# A nanobody against ribosomal protein S18-alanine N-acetyltransferase

We begin with a nanobody modeled against ribosomal protein S18-alanine N-acetyltransferase from Actinomycetota.

Target: MRKKHLEQVLEIERRAYPNPWSRSVFESELSQGITRSYIVALDGRAVVGYCGALYVIDEAHVTNIAVDPDWQRMHIGTRLLSGMVRRAWTRQIQAVTLEVRVSNFKAQRLYQKFGFQPAGVRKGYYQENNEDALIMWAYDIDSSEYHERVQGIEAQAGIVIESGRRRRHLWG

Starting nanobody: DVQLQASGGGSVQAGGSLRLSCVASQNVFSTSQSGWYRQVPGSQRERVALIYGDGTIYAGSVEGRFTISRDNAKNSIYLQMNNLKPEDSAVYYCRAFADRSYWGQGTQVTVSS

Here is the predicted structure of the unmutated complex.
């Protein structure tokens, strides 16, 4: 995620959340790249989803994950979560946690596919409707078994990881 | 506010056994995933064993030698460590994955050849 994406990210944010983050909050998060990571999913030039995480020691705490309601295509959530996990691997993260609405069964099934398991409930966490949050953890993301899980999910979703291309070096 | 207290570390000769205990101040182990990690100075804490729902996971280096167990009546988890090797020497930490991550203060295990 870069500043050029924020207009479209904010459009999704306003539609996805009852209390959306402001532009200044996103800009503050982007300026803290050591302890934060934010990614976008693109369809051509269009931002179709985004997610972010805070890194704390060996943990990643997902701050937001959203898909454009007009682009509710199969695999956008999978692409985002896969990308987030791959970012977490470069930071030697061993566990990931998130909160999800207890009524959001689609998201919960996606997280369970990625090895997240329930670990508790925060009562009335979502203030607009007093809805509970389910707390979930994936606690073995650094294992070889988990790497194979993610690769299998990506293959089933048709996600291609283009890692064999030569990278441009700015400093030599 | 959950507190975890690890104990049962000590010095043992290679091939020996130790049993680690972790007691929680609240009933956290019956409803959360938990386990044991270890740390050698200068390294990241590494996962040794986890217990969750109906299952357990072990690091490959300890599989077959270590057994994690849980006693919900005592708010405790245990690590039975058999056939100990010098490379098992570390500070061992218990951990619970609940509303947030909770850590014990650690217990030293030293295995001499």
């Amino acid at each position: 995620m870069r500043k050029k994406h924020l207009e479209q990210v904010l459009e999704i944010e306003r539609r996805a959340y009852p209390n959306p983050w402001s532009r200044s909050v996103f800009e503050s998060e982007l300026s803290q790249g050591i302890t934060r990571s934010y990614i976008v999913a693109l369809d051509g030039r269009a931002v179709v989803g985004y997610c972010g995480a805070l890194y704390v020691i060996d943990e990643a705490h997902v701050t937001n994950i959203a898909v454009d309601p007009d682009w509710q295509r199969m695999h956008i959530g999978t692409r985002l979560l896969s990308g987030m996990v791959r970012r977490a691997w470069t930071r030697q993260i061993q566990a990931v946690t998130l909160e999800v609405r207890v009524s959001n069964f689609k998201a919960q099934r996606l997280y369970q596919k990625f090895g997240f398991q329930p670990a508790g409930v925060r009562k009335g966490y979502y203030q607009e409707n007093n809805e509970d949050a389910l707390i979930m953890w994936a606690y073995d993301i650094d294992s070889s078994e988990y790497h194979e899980r993610v690769q299998g999910i990506e293959a089933q979703a048709g996600i291609v990881i283009e890692s064999g291309r030569r990278r441009r070096h700015l400093w030599g | 506010d959950v507190q975890l207290q690890a104990s049962g570390g000590g010095s043992v000769q290679a091939g020996g056994s130790l049993r680690l205990s972790c007691v929680a101040s609240q009933n956290v182990f019956s409803t959360s995933q938990s386990g044991w990690y270890r740390q050698v100075p200068g390294s990241q804490r590494e996962r040794v064993a986890l217990i969750y729902g109906d299952g357990t996971i072990y690091a490959g280096s300890v599989e077959g030698r270590f057994t994690i167990s849980r006693d919900n009546a005592k708010n405790s988890i245990y690590l039975q460590m058999n056939n100990l090797k010098p490379e098992d020497s570390a500070v061992y930490y218990c951990r619970a994955f609940a509303d947030r991550s909770y850590w014990g203060q650690g217990t030293q295990v030293t295995v001499s050849s």

Every structure and every shift in binding here was computed, and none was checked by measurement. Numbering runs sequentially along each chain, without an antibody scheme.

The nanobody's CDR3 lay against the target strand bearing Trp137, while all three CDRs touched Tyr139 in the adjoining loop. Its Arg95 paired with the target's Asp58 and Glu59, and its framework Arg47 with Asp142. Each round mutated the nanobody, starting from the best design so far, and only improvements were kept.

## 1. F97W and S101G

In CDR3, Phe97 packed against the target's Trp137 and Tyr139, while Ser101 touched Trp137 and hydrogen-bonded to Glu59. In the double variant, predicted recognition of the target was poorer. No reliable pose emerged. Tryptophan may have been too bulky, or the serine's bond may have been missed.

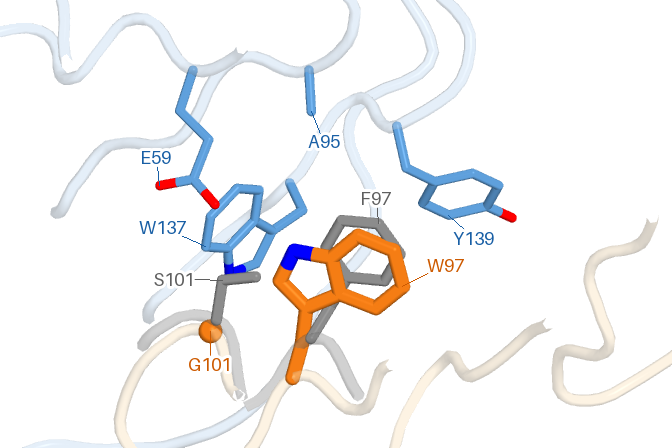
F97W and S101G laid onto the earlier pose, with old side chains gray, new ones orange, and target Glu59, Trp137 and Tyr139 blue. Only one of the repeated predictions is pictured each time, with dashes for its possible hydrogen bonds; the text goes by what most predictions agree on, which may be fewer bonds.

## 2. Q33Y and I57V

Gln33 in CDR1 bonded to the target's Pro118 backbone and packed against Tyr139, while Ile57 in CDR2 grazed Tyr139 and Asp140. By prediction, this variant may well bind less tightly than the starting design. Its placement was uncertain; perhaps a rigid ring could not replace glutamine's bond.

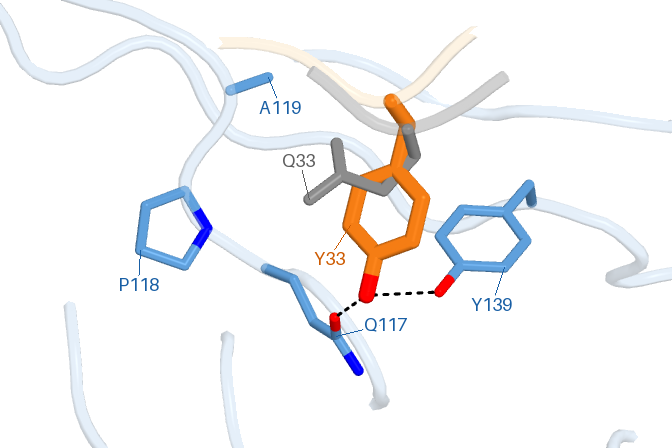
Q33Y near target Pro118 and Tyr139.

## 3. L50I and S101K

Leu50 in CDR2 rested on the target's Tyr139, and Ser101 contacted Glu59 and Trp137. What was modeled here appeared to impair binding. Lysine might have suited the acidic Glu59, but without a dependable pose the cause remained open.

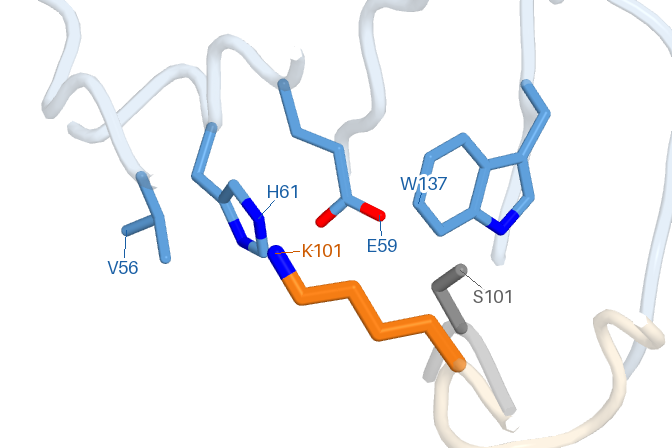
S101K laid onto the earlier pose, near target Glu59 and Trp137.

## 4. A98S

Ala98 in CDR3 hydrogen-bonded through its backbone to the target's Trp137. In silico, the variant's affinity declined relative to the starting design. The complex was poorly defined, and the contacts did not explain why one hydroxyl mattered.

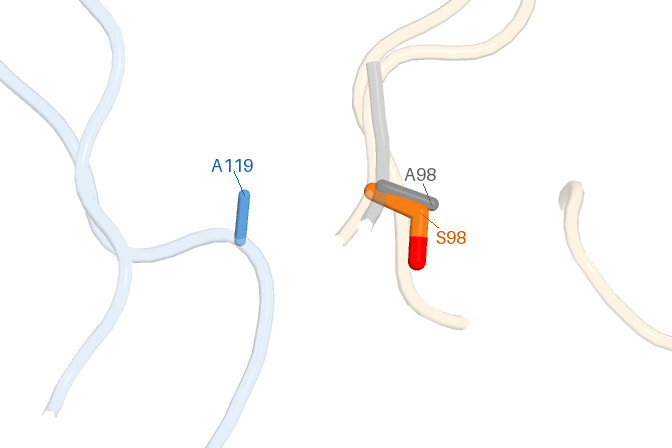
A98S beside target Ala119.

## 5. Q33G, F97M and A98H

Gln33 touched the target's Pro118 and Tyr139, Phe97 its Trp137 and Tyr139, and Ala98 its Trp137. In the triple variant, predicted recognition was far better, and all three mutations were carried forward.

Gly33 and Met97 each made a backbone hydrogen bond to Tyr139, and methionine retained the packing on both rings. His98 kept the Trp137 bond, packed on Ala119 and bonded to its backbone. The nanobody's Tyr52 gained a bond to Asp140, while its Arg45, Arg47 and Ser101 each lost a contact. Glycine and flexible methionine may have let the backbones approach, though no mutation could be credited alone.

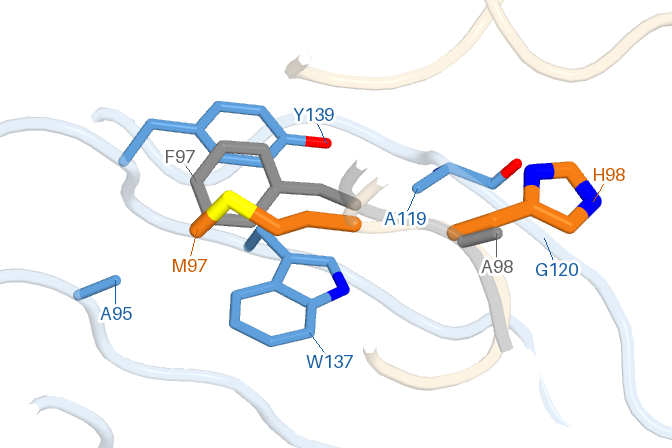
F97M and A98H among target Ala119, Trp137 and Tyr139.

## 6. V28I and G55K

Neither Val28 in CDR1 nor Gly55 in CDR2 touched the target steadily. By prediction, this variant may well bind more tightly than the best design so far, so both mutations stayed.

Ile28 still made no steady contact. Lys55 formed a salt bridge with the target's helical Glu145, despite the like charge of nearby Arg149. That bridge was the likelier cause, although it was not tested separately.

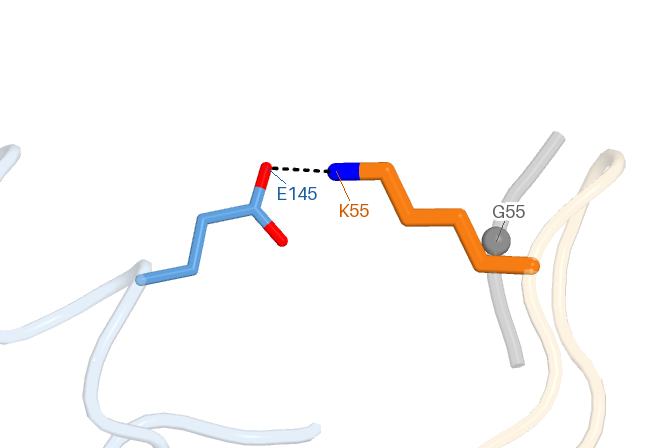
G55K beside target Glu145.

## 7. R100M

Arg100 in CDR3 only brushed the target's Arg122 and Trp137. The modeled swap appeared to leave binding essentially unaffected and was dropped. Methionine brushed the same residues, suggesting that the charge contributed little.

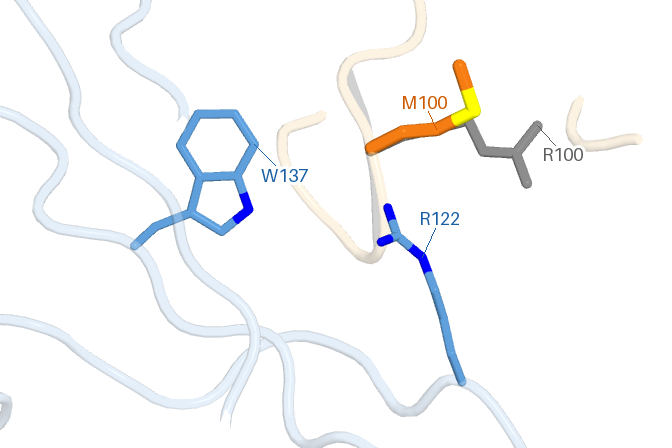
R100M near target Arg122 and Trp137.

## 8. R95W

Arg95 formed salt bridges with the target's Asp58 and Glu59. In silico, the variant's affinity fell far below that of the best design so far. It found no convincing pose, plausibly because a bulky, neutral ring could not pair with those acids.

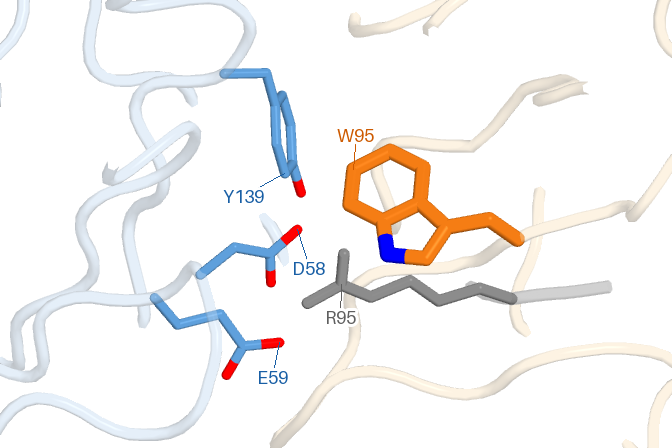
R95W near target Asp58, Glu59 and Tyr139.

## 9. G33K, R95L and R100H

Gly33 bonded to the target's Tyr139, Arg95 paired with Asp58 and Glu59, and Arg100 skimmed Arg122 and Trp137. Predicted recognition was far poorer, with no trustworthy placement. Losing the charge at 95 may have sufficed, though lysine could also have crowded position 33.

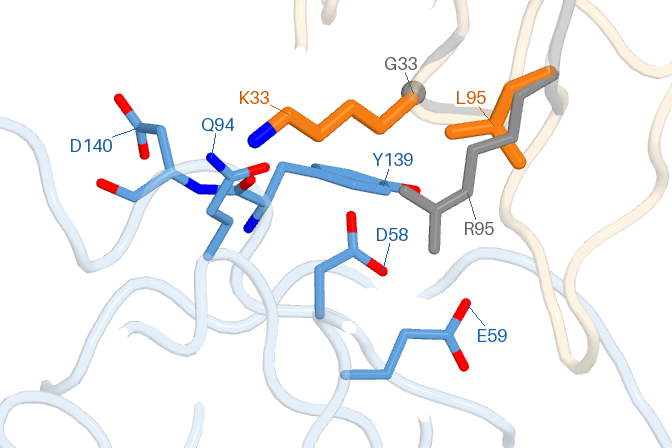
G33K and R95L laid onto the earlier pose, near target Asp58, Glu59 and Tyr139.

## 10. G33Y and K55R

Gly33 held the target's Tyr139 through its backbone, and Lys55 paired with Glu145. By prediction, this variant may well bind far less tightly than the best design so far. The pose was unresolved. Since arginine preserved the charge, tyrosine's bulk was the stronger suspect.

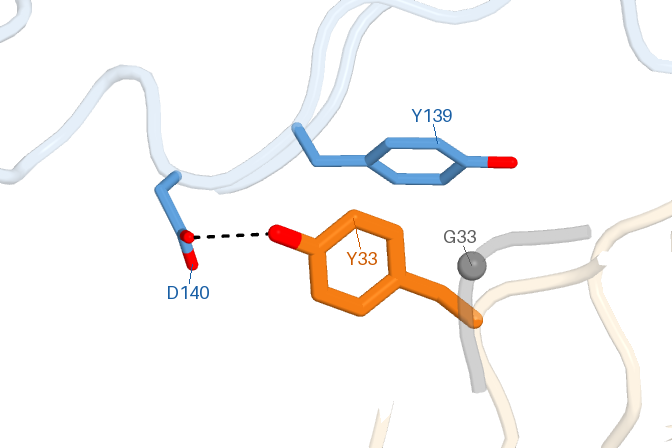
G33Y near target Tyr139 and Asp140.

## 11. R95S

Here Arg95, partner of the target's Asp58 and Glu59, became a small polar residue. The modeled change appeared to impair binding severely, leaving no credible pose. With large and small neutral replacements both faring badly, the likely requirement was a positive charge with reach.

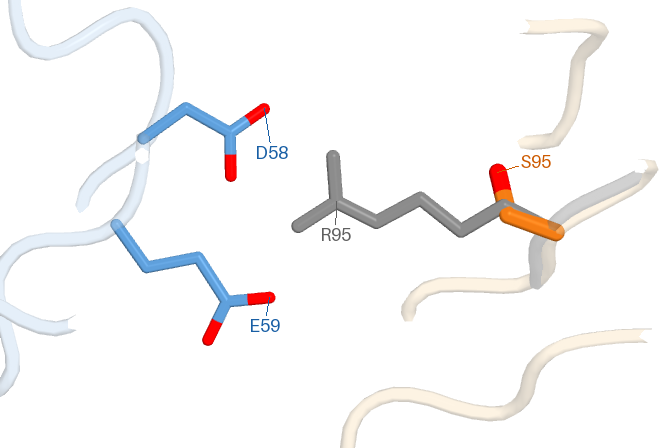
R95S laid onto the earlier pose, near target Asp58 and Glu59.

## 12. Y52K and D99W

Tyr52 in CDR2 packed on the target's Tyr139 and Asp140 and bonded to the latter, while Asp99 in CDR3 made a backbone bond to Arg122. In silico, affinity declined sharply, and the nanobody could not be placed reliably. Either the lost ring at 52 or the added bulk at 99 could have been responsible.

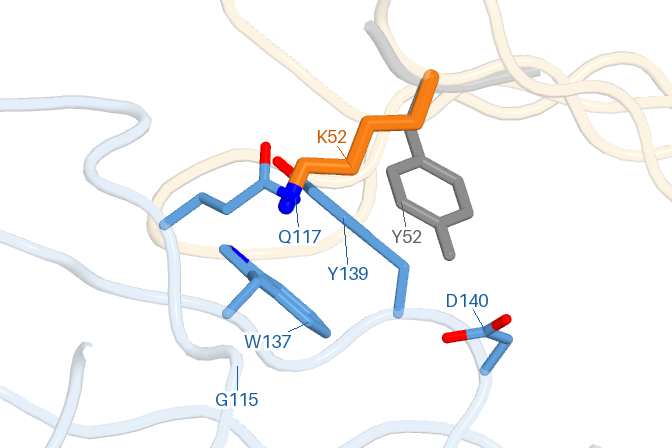
Y52K laid onto the earlier pose, near target Tyr139 and Asp140.

## 13. I57K

Ile57 made only glancing contact with the target's Asp140. In the I57K variant, predicted recognition was better, and it became the best design so far.

Lys57 formed salt bridges with Asp140 and Glu145 and packed against Asp140 and Trp171. The nanobody's Arg47 and Leu50 now touched Trp171 too. Lysine probably suited this spot because its chain could lie against the ring while its charged tip reached the acids.

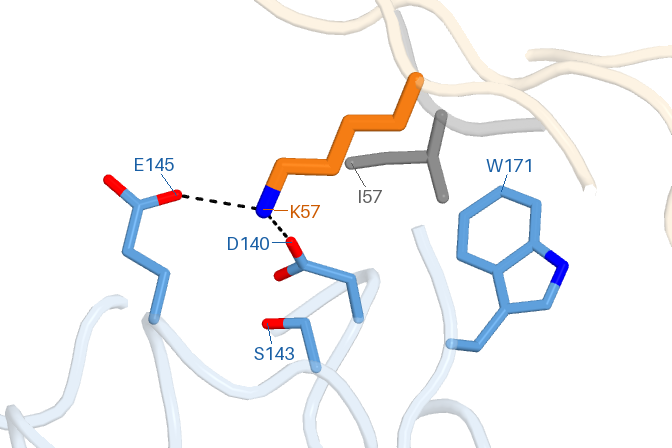
I57K among target Asp140, Glu145 and Trp171.

## 14. G33L and S101L

Gly33 hydrogen-bonded to the target's Tyr139, and Ser101 to Glu59. By prediction, this variant may well bind far less tightly than the best design so far. No clear pose formed. Leucine may have crowded position 33, and at 101 it could not replace the hydroxyl's bond.

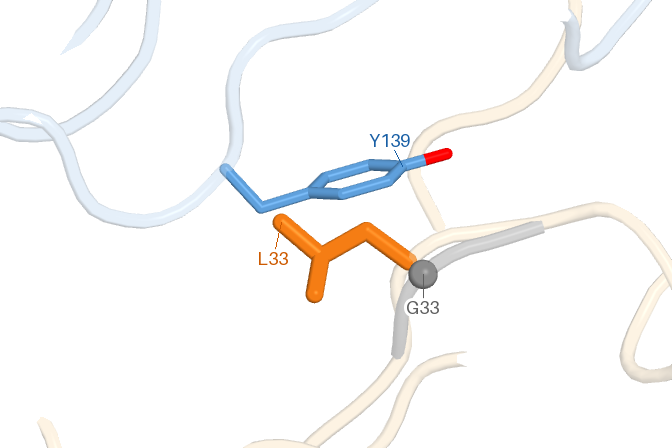
G33L laid onto the earlier pose, beside target Tyr139.

## 15. K57R

Lys57 bridged the target's Asp140 and Glu145 and leaned on Trp171. The modeled swap appeared to leave binding about the same, so lysine stayed. Arginine kept both salt bridges and the Trp171 packing, suggesting that either long, positive side chain would serve.

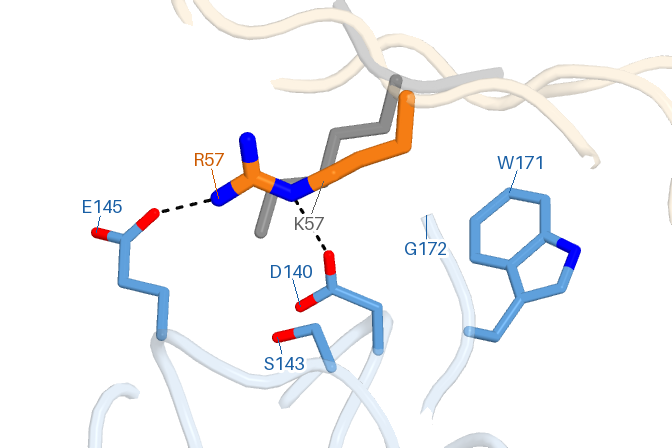
K57R among target Asp140, Glu145 and Trp171.

## What this target wants

The best design came from round 13 and carried V28I, Q33G, G55K, I57K, F97M and A98H. It was predicted to bind far better than the start, with a confidently modeled interface.

Final nanobody: DVQLQASGGGSVQAGGSLRLSCVASQNIFSTSGSGWYRQVPGSQRERVALIYGDKTKYAGSVEGRFTISRDNAKNSIYLQMNNLKPEDSAVYYCRAMHDRSYWGQGTQVTVSS

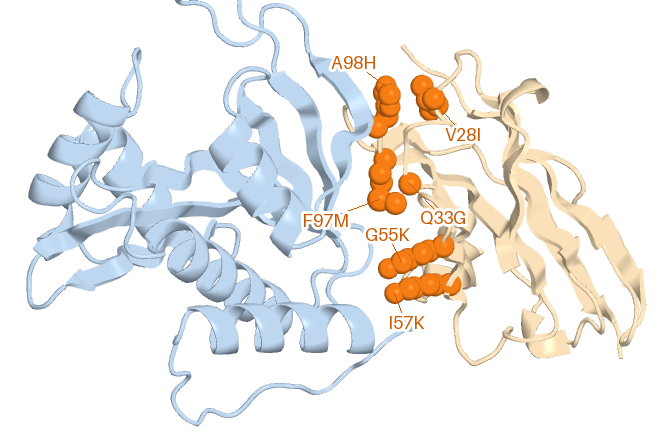
The final complex, with the target pale blue, the nanobody pale orange, and side chains that differ from the start as orange spheres.

The predictions favored long, positive side chains facing the target's acids: Arg95 at Asp58 and Glu59, lysine or arginine at 57 for Asp140 and Glu145, and probably Lys55 at Glu145. Framework Arg47 also paired with Asp142, but was never varied.

Around the target's Ala119, Trp137 and Tyr139, they favored Gly33, Met97 and His98 as a set, combining backbone hydrogen bonds with close packing. The nanobody's Leu50 and Tyr52 added packing on Tyr139, while position 100 tolerated methionine.

Most clearly, they argued against neutral replacements for Arg95. Bulk at 33 and the loss of Tyr52 or Ser101 also looked unfavorable, though those changes were only tried alongside others.